# Point mutations in a nanobody designed against Cas2

The target was the CRISPR-associated endoribonuclease Cas2 from Pseudomonadota.

Target sequence: MKWIIAYDIADKKRLTRAHRYLRNIAIPLQNSTFLFSGSLKALETHFAVLTANLNAKEDDVRAYPLYGKLYNLGQRALPEGILLIDFPETHLARLPENP

Starting nanobody, numbered sequentially: QVQLQESGGGLVQAGGSLRLSCAASGYPFSYLTMAWYRQAPGKEREFVAAILTSGDTYYADSVKGRFTISRDNAKNTVYLQMNSLKPEDTAVYYCAAIDWRGGRLRVYWGQGTQVTVSS

Predicted structure:
Amino acid sequence: MKWIIAYDIADKKRLTRAHRYLRNIAIPLQNSTFLFSGSLKALETHFAVLTANLNAKEDDVRAYPLYGKLYNLGQRALPEGILLIDFPETHLARLPENP
Amino acid sequence: QVQLQESGGGLVQAGGSLRLSCAASGYPFSYLTMAWYRQAPGKEREFVAAILTSGDTYYADSVKGRFTISRDNAKNTVYLQMNSLKPEDTAVYYCAAIDWRGGRLRVYWGQGTQVTVSS
Repeated sequence: MKWIIAYDIADKKRLTRAHRYLRNIAIPLQNSTFLFSGSLKALETHFAVLTANLNAKEDDVRAYPLYGKLYNLGQRALPEGILLIDFPETHLARLPENP
Repeated sequence: QVQLQESGGGLVQAGGSLRLSCAASGYPFSYLTMAWYRQAPGKEREFVAAILTSGDTYYADSVKGRFTISRDNAKNTVYLQMNSLKPEDTAVYYCAAIDWRGGRLRVYWGQGTQVTVSS
């Protein structure tokens, strides 16, 4: 199962620690956003570890289940680590042409 | 609101054992992931052990094989059995309840209980 982990962490030290942890278990997609491949149980475990150094009143961490395909607008290459996991087909989203 | 009260800390000789308890109130206990953390003086708080809503357990490498987390949903209590204690286990131990239903991580902390391991 695949998940999008997204976070907004107010303190610079807490942000750096969370980022370093997440880099070890997931693939960075863009700023403050990671792709995690694993079970719900594995995800809950990682969140328990992250909780050690978060401030629940100031920090926000979320996980969204990823079903189906990723849709990209842009030409930036996907992170190299994505090629090592079973990843949905990627589609380019195009803006509608204005008549 | 979840309220958490830790107990069972104290002074123990290296190689000894302690059992920490954490009683929870004010929320359905079976929906919470329960976890233990510790903080030694001058160090950052670190993860020790968690017991998930599924009942599955997870341990930090430094305590694996020596510590056991368990829960009693009928008593709304989580336990940490600590065996083969070492001086480096000296810390304030915190119980935490983690609820992420509703799309946000909500964490409730106990006030902590001191564990001191003498050589």

All structures and binding changes were predicted computationally rather than measured.

## 1. W100→H

Binder W100, in CDR3, lay against target L40 and E44 and hydrogen-bonded to the latter. Variant W100→H was predicted to be strongly affinity-lowering. No reliable binding mode emerged, perhaps because the smaller, more polar ring supplied too little hydrophobic surface.

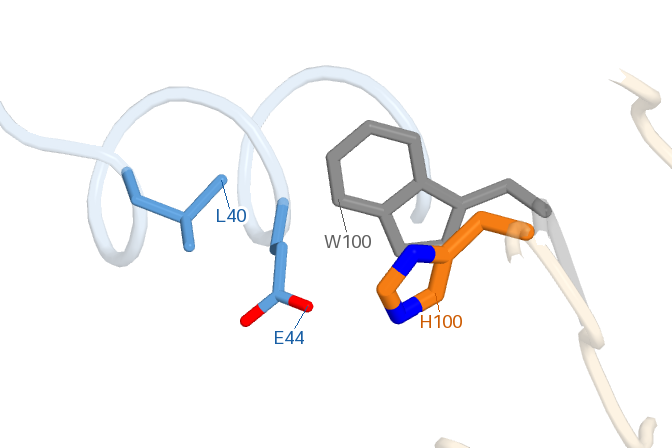
W100→H laid onto the parent pose near target L40 and E44, with the old side chain gray, the new one orange and target residues blue. Each close-up shows one of several predicted models, with close polar atoms joined by dashes; some don't hold up in repeat predictions, and the text doesn't count them.

## 2. W100→Y

Tyrosine replaced the same tryptophan beside target L40 and E44. When this mutation was introduced into the parent sequence, predicted binding was greatly weakened. The complex could not be modelled reliably, suggesting that an aromatic ring with a hydrogen-bond donor was not sufficient here.

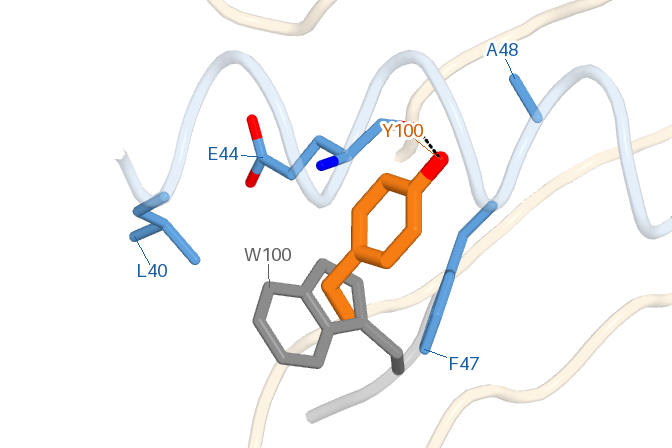
W100→Y with target L40, E44, F47 and A48.

## 3. L52→F

Binder L52, in CDR2, contacted target K41 and E44. The computed annotation for L52→F was affinity-neutral, and leucine was retained. Phenylalanine touched target E44 and T45, while binder W100 lost its L40 contact and its hydrogen bond to target E44. The gains and losses may have cancelled.

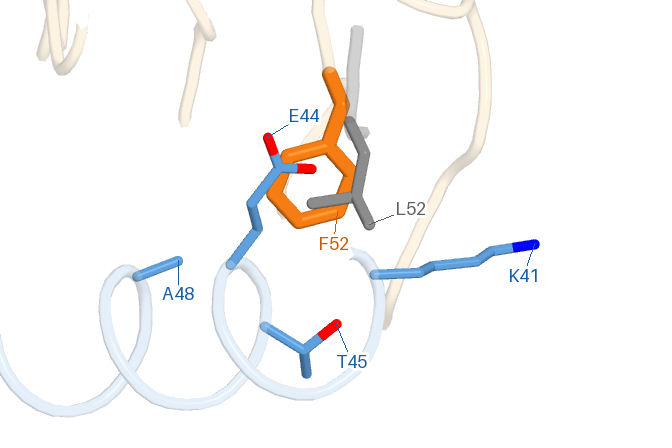
L52→F with target K41, E44, T45 and A48.

## 4. S54→H

Binder S54, in CDR2, only grazed target K41. Variant S54→H was modelled as sharply affinity-lowering. The nanobody's placement became uncertain, which the serine's marginal contact did not explain.

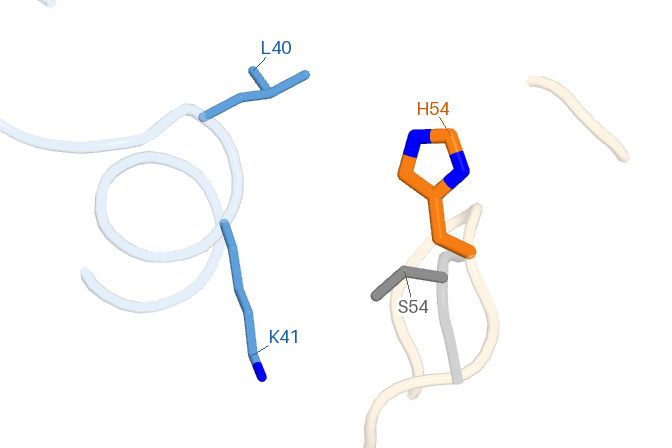
S54→H with target L40 and K41.

## 5. V107→M

Binder V107, in CDR3, rested on the target helix at T51. With methionine in its place, predicted binding fell steeply. No dependable complex was obtained, possibly because the longer side chain did not fit the space occupied by valine.

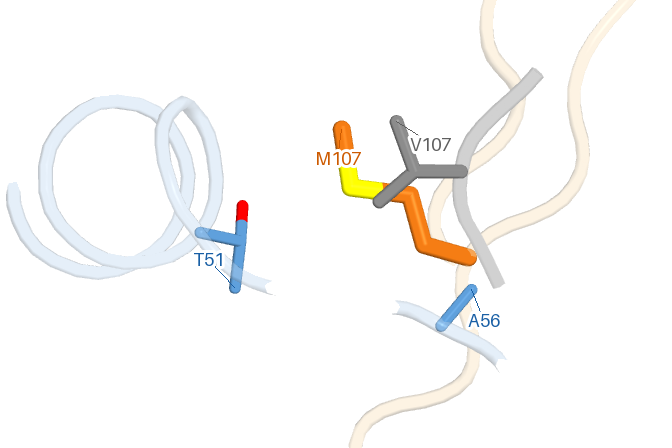
V107→M with target T51 and A56.

## 6. V107→L

Leucine replaced the same valine against target T51. The computed annotation was strongly affinity-reducing. The binding mode was again unresolved. As both replacements were hydrophobic, the position probably depended on valine's compact, β-branched shape.

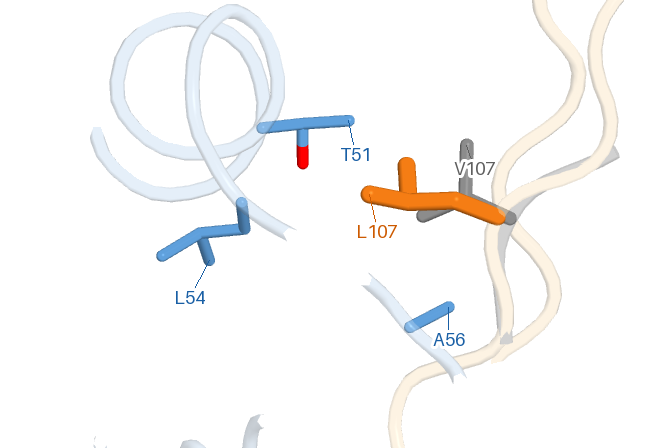
V107→L laid onto the parent pose, with target T51, L54 and A56.

## 7. I98→V

Binder I98, in CDR3, touched target A48 and T51. Variant I98→V was predicted to lower affinity greatly. It yielded no trustworthy arrangement of the chains, and the shorter side chain may have failed to reach the helix.

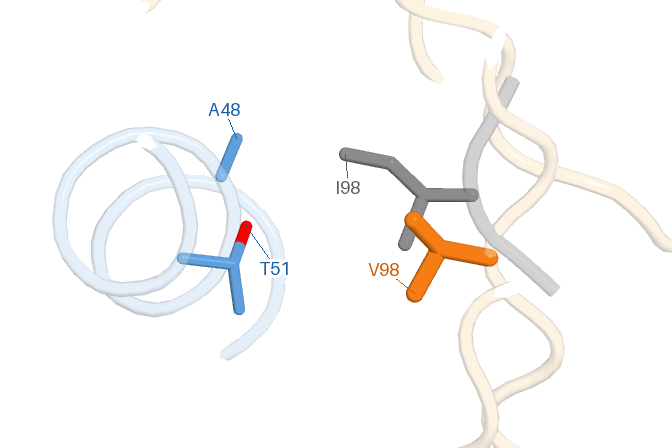
I98→V with target A48 and T51.

## 8. W100→L

Binder W100, still against target L40 and E44, was mutated to leucine. Predicted binding was greatly improved, and this variant became the parent sequence.

L100 contacted target E44 and F47. Binder G103 gained a backbone hydrogen bond with target A63, and binder Y58 and R104 gained packing against target V49 and R62, respectively. Binder R45 lost its backbone bond to target N53, and binder I98 its contact with T51. Unlike the rings tried here, a compact aliphatic group may have suited target F47 while letting CDR3 settle against the target strand.

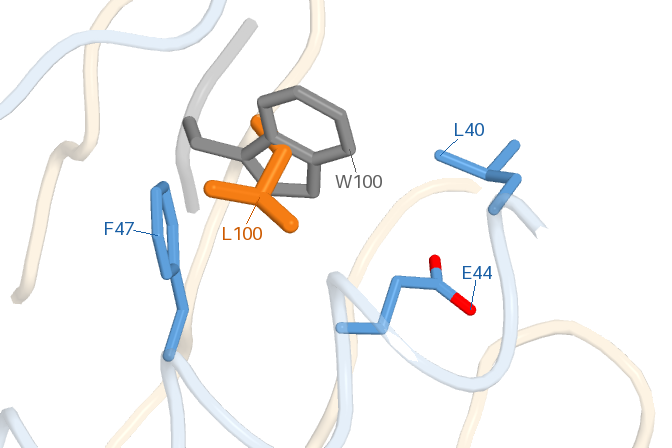
W100→L with target L40, E44 and F47.

## 9. I98→L

Binder I98 now packed only against target A48. The computed annotation for I98→L was affinity-enhancing, and the mutation was carried forward. Leucine kept that contact, and binder framework residue R45 gained a hydrogen bond to the target A52 backbone. Given the valine result, the site seemed to need isoleucine's bulk but to prefer branching farther from the backbone.

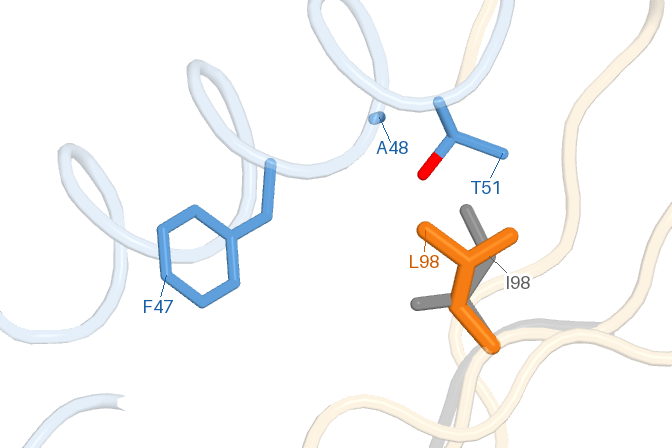
I98→L with target F47, A48 and T51.

## 10. G102→M

Binder G102, in CDR3, had no persistent contact with the target. Variant G102→M was predicted to be affinity-lowering. Methionine found no stable partner either, and binder Y58 lost contact with target V49. The loop may have needed glycine's flexibility.

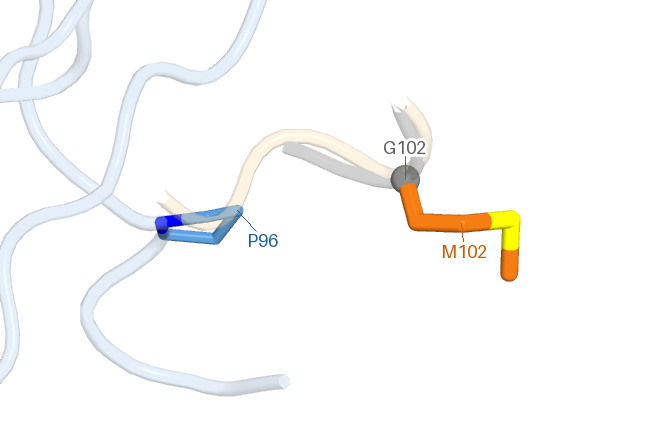
G102→M with target P96.

## 11. T33→I

Binder T33, in CDR1, lightly brushed target E44. When T33→I was introduced, modelled binding improved, and the mutation joined the parent sequence. Isoleucine packed against that glutamate, and binder L98 gained contact with target T51. The larger nonpolar group probably covered the glutamate's methylenes, which offer packing surface despite the terminal charge.

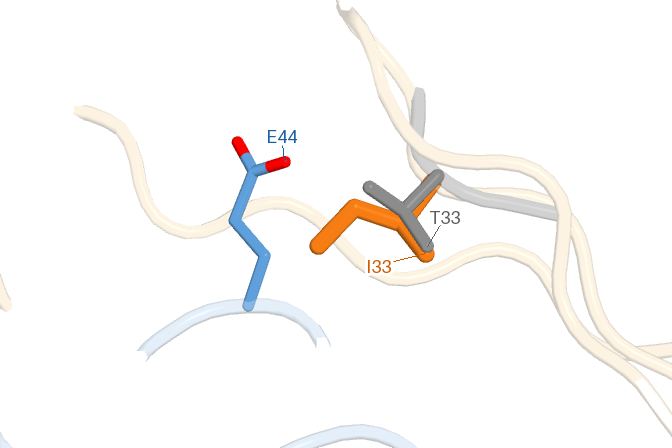
T33→I with target E44.

## 12. G102→I

In the new parent sequence, binder G102 made glancing contact with target Y64. The computed annotation for G102→I was affinity-reducing. Isoleucine formed no lasting contact, so it may have constrained the loop without compensation.

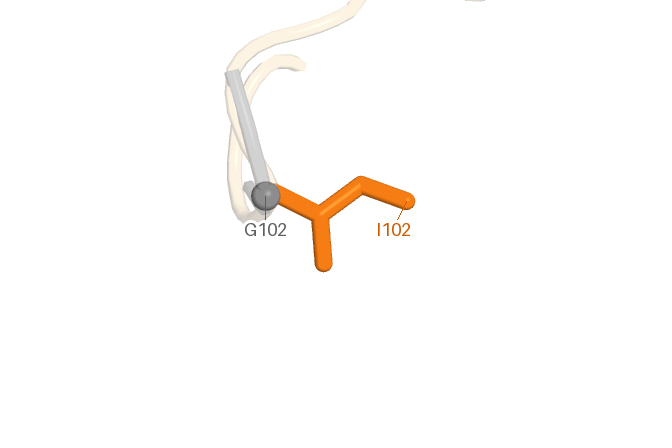
G102→I, with no target residue near enough to draw.

## 13. G102→V

Valine replaced the same glycine near target Y64. This variant was modelled as affinity-lowering. Valine did not steadily engage the target, although binder R104 gained packing against target D60. All three replacements were consistent with a turn that favored glycine's backbone freedom.

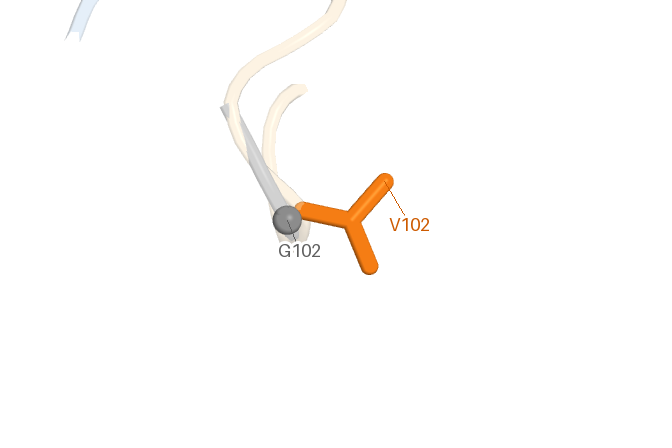
G102→V, with no target residue within drawing range.

## 14. L105→I

Binder L105, in CDR3, contacted target F47 and V61 and shared a backbone hydrogen bond with V61. With isoleucine there, predicted binding was weakened. The local contacts persisted, and binder R45 regained its backbone bond to target N53. However, target E44 lost its packing with binder L52 and a hydrogen bond from binder T53, and binder Y58 left target V49. The altered branching may have shifted the nanobody at the expense of CDR2.

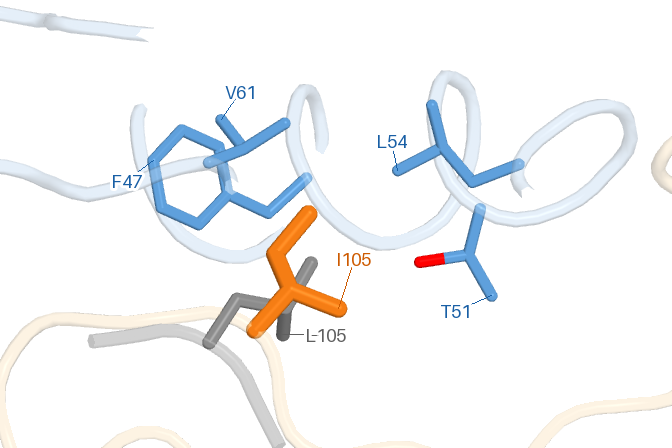
L105→I with target F47, T51, L54 and V61.

## 15. Y58→F

Binder Y58, in CDR2, lay across target T45 and V49. The computed annotation for Y58→F was affinity-neutral, and tyrosine was retained. Phenylalanine kept only the T45 contact, suggesting that neither the hydroxyl nor the V49 contact contributed much.

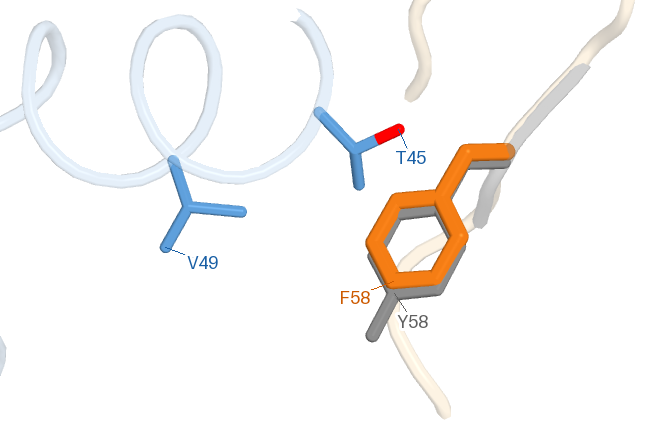
Y58→F with target T45 and V49.

## 16. G103→Y

Binder G103, in CDR3, formed a main-chain hydrogen bond with target A63. Variant G103→Y was predicted to be affinity-preserving and was not adopted. Tyrosine kept the bond and added packing against target Y64 and P65. The backbone interaction apparently mattered more than the side chain.

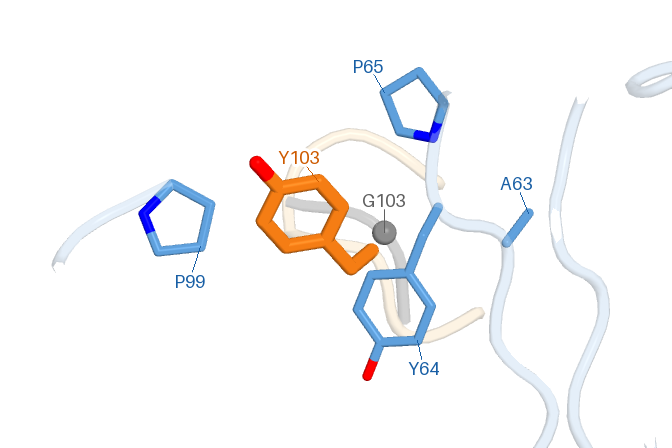
G103→Y with target A63, Y64, P65 and P99.

## 17. I33→P

Binder I33 rested against target E44. When proline was introduced, predicted binding was severely weakened. No well-defined complex resulted. Unlike threonine and isoleucine, proline lacks an amide hydrogen and locks the backbone, which may have distorted CDR1.

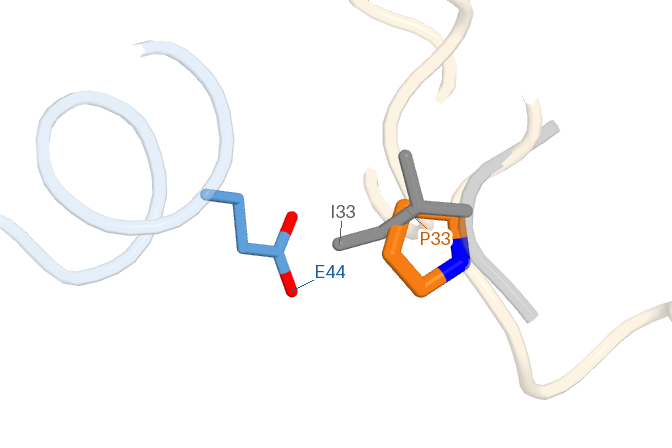
I33→P laid onto the parent pose, with target E44.

## 18. T53→N

Binder T53, in CDR2, packed against target E44 and hydrogen-bonded to it through both backbone and side chain. The computed annotation for T53→N was strongly affinity-reducing. Asparagine held no consistent target contact. Although also polar, it probably could not reproduce the geometry of threonine's hydroxyl at the carboxylate.

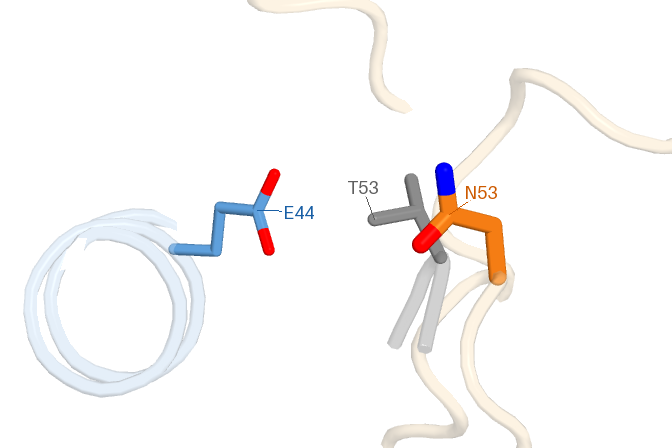
T53→N with target E44.

## 19. R104→Y

Binder R104, in CDR3, formed a salt bridge with target D60 and lay against the like-charged target R62. Variant R104→Y was modelled as strongly affinity-lowering. Tyrosine kept the R62 packing, but the salt bridge vanished, as did a hydrogen bond from binder T53 to target E44. Attraction to D60 had presumably outweighed repulsion from R62.

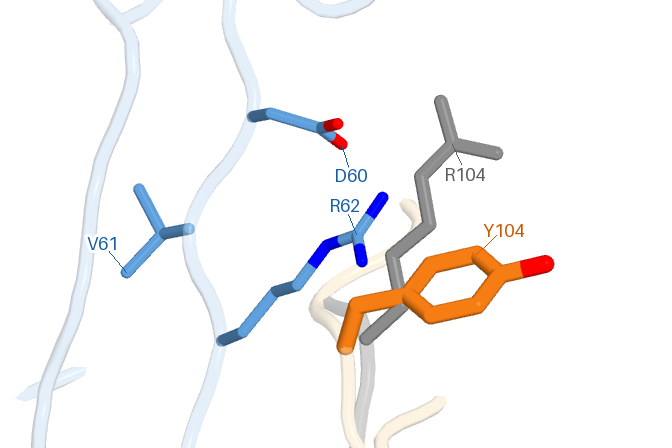
R104→Y with target D60, V61 and R62.

## Final design and target preferences

The best design combined T33→I, I98→L and W100→L. It was predicted to bind far better than the starting nanobody, with a confidently modelled interface.

Final sequence: QVQLQESGGGLVQAGGSLRLSCAASGYPFSYLIMAWYRQAPGKEREFVAAILTSGDTYYADSVKGRFTISRDNAKNTVYLQMNSLKPEDTAVYYCAALDLRGGRLRVYWGQGTQVTVSS

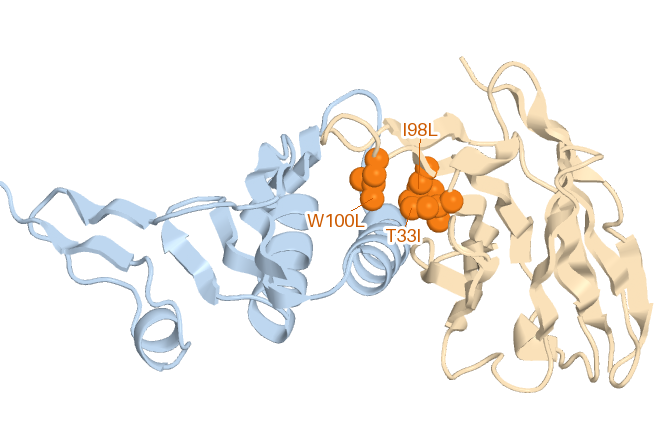
The final complex, with the target pale blue, the binder pale orange and the side chains of binder I33, L98 and L100 as orange spheres.

The predictions favored closely fitted aliphatic side chains along the target helix: leucine at binder position 100 against F47, leucine at 98 against A48 and T51, and valine at 107 against T51. Target E44 was best served by packing from binder I33 and L52 and hydrogen bonds from T53. Binder framework residues Y37, F47 and W109 covered the same helix but were not varied.

Along the target strand, the favored design made backbone hydrogen bonds through binder G103 and L105 and kept arginine at 104 opposite target D60. Salt bridges from binder D56 to target K41 and from binder E44 to target R17 were present but untested.

The models tolerated phenylalanine at binder positions 52 and 58 and tyrosine at 103, without benefit. They disfavored polar rings at 100, a shorter side chain at 98, longer ones at 107, isoleucine at 105, bulky replacements for G102, proline at 33, asparagine at 53, histidine at 54 and tyrosine at 104.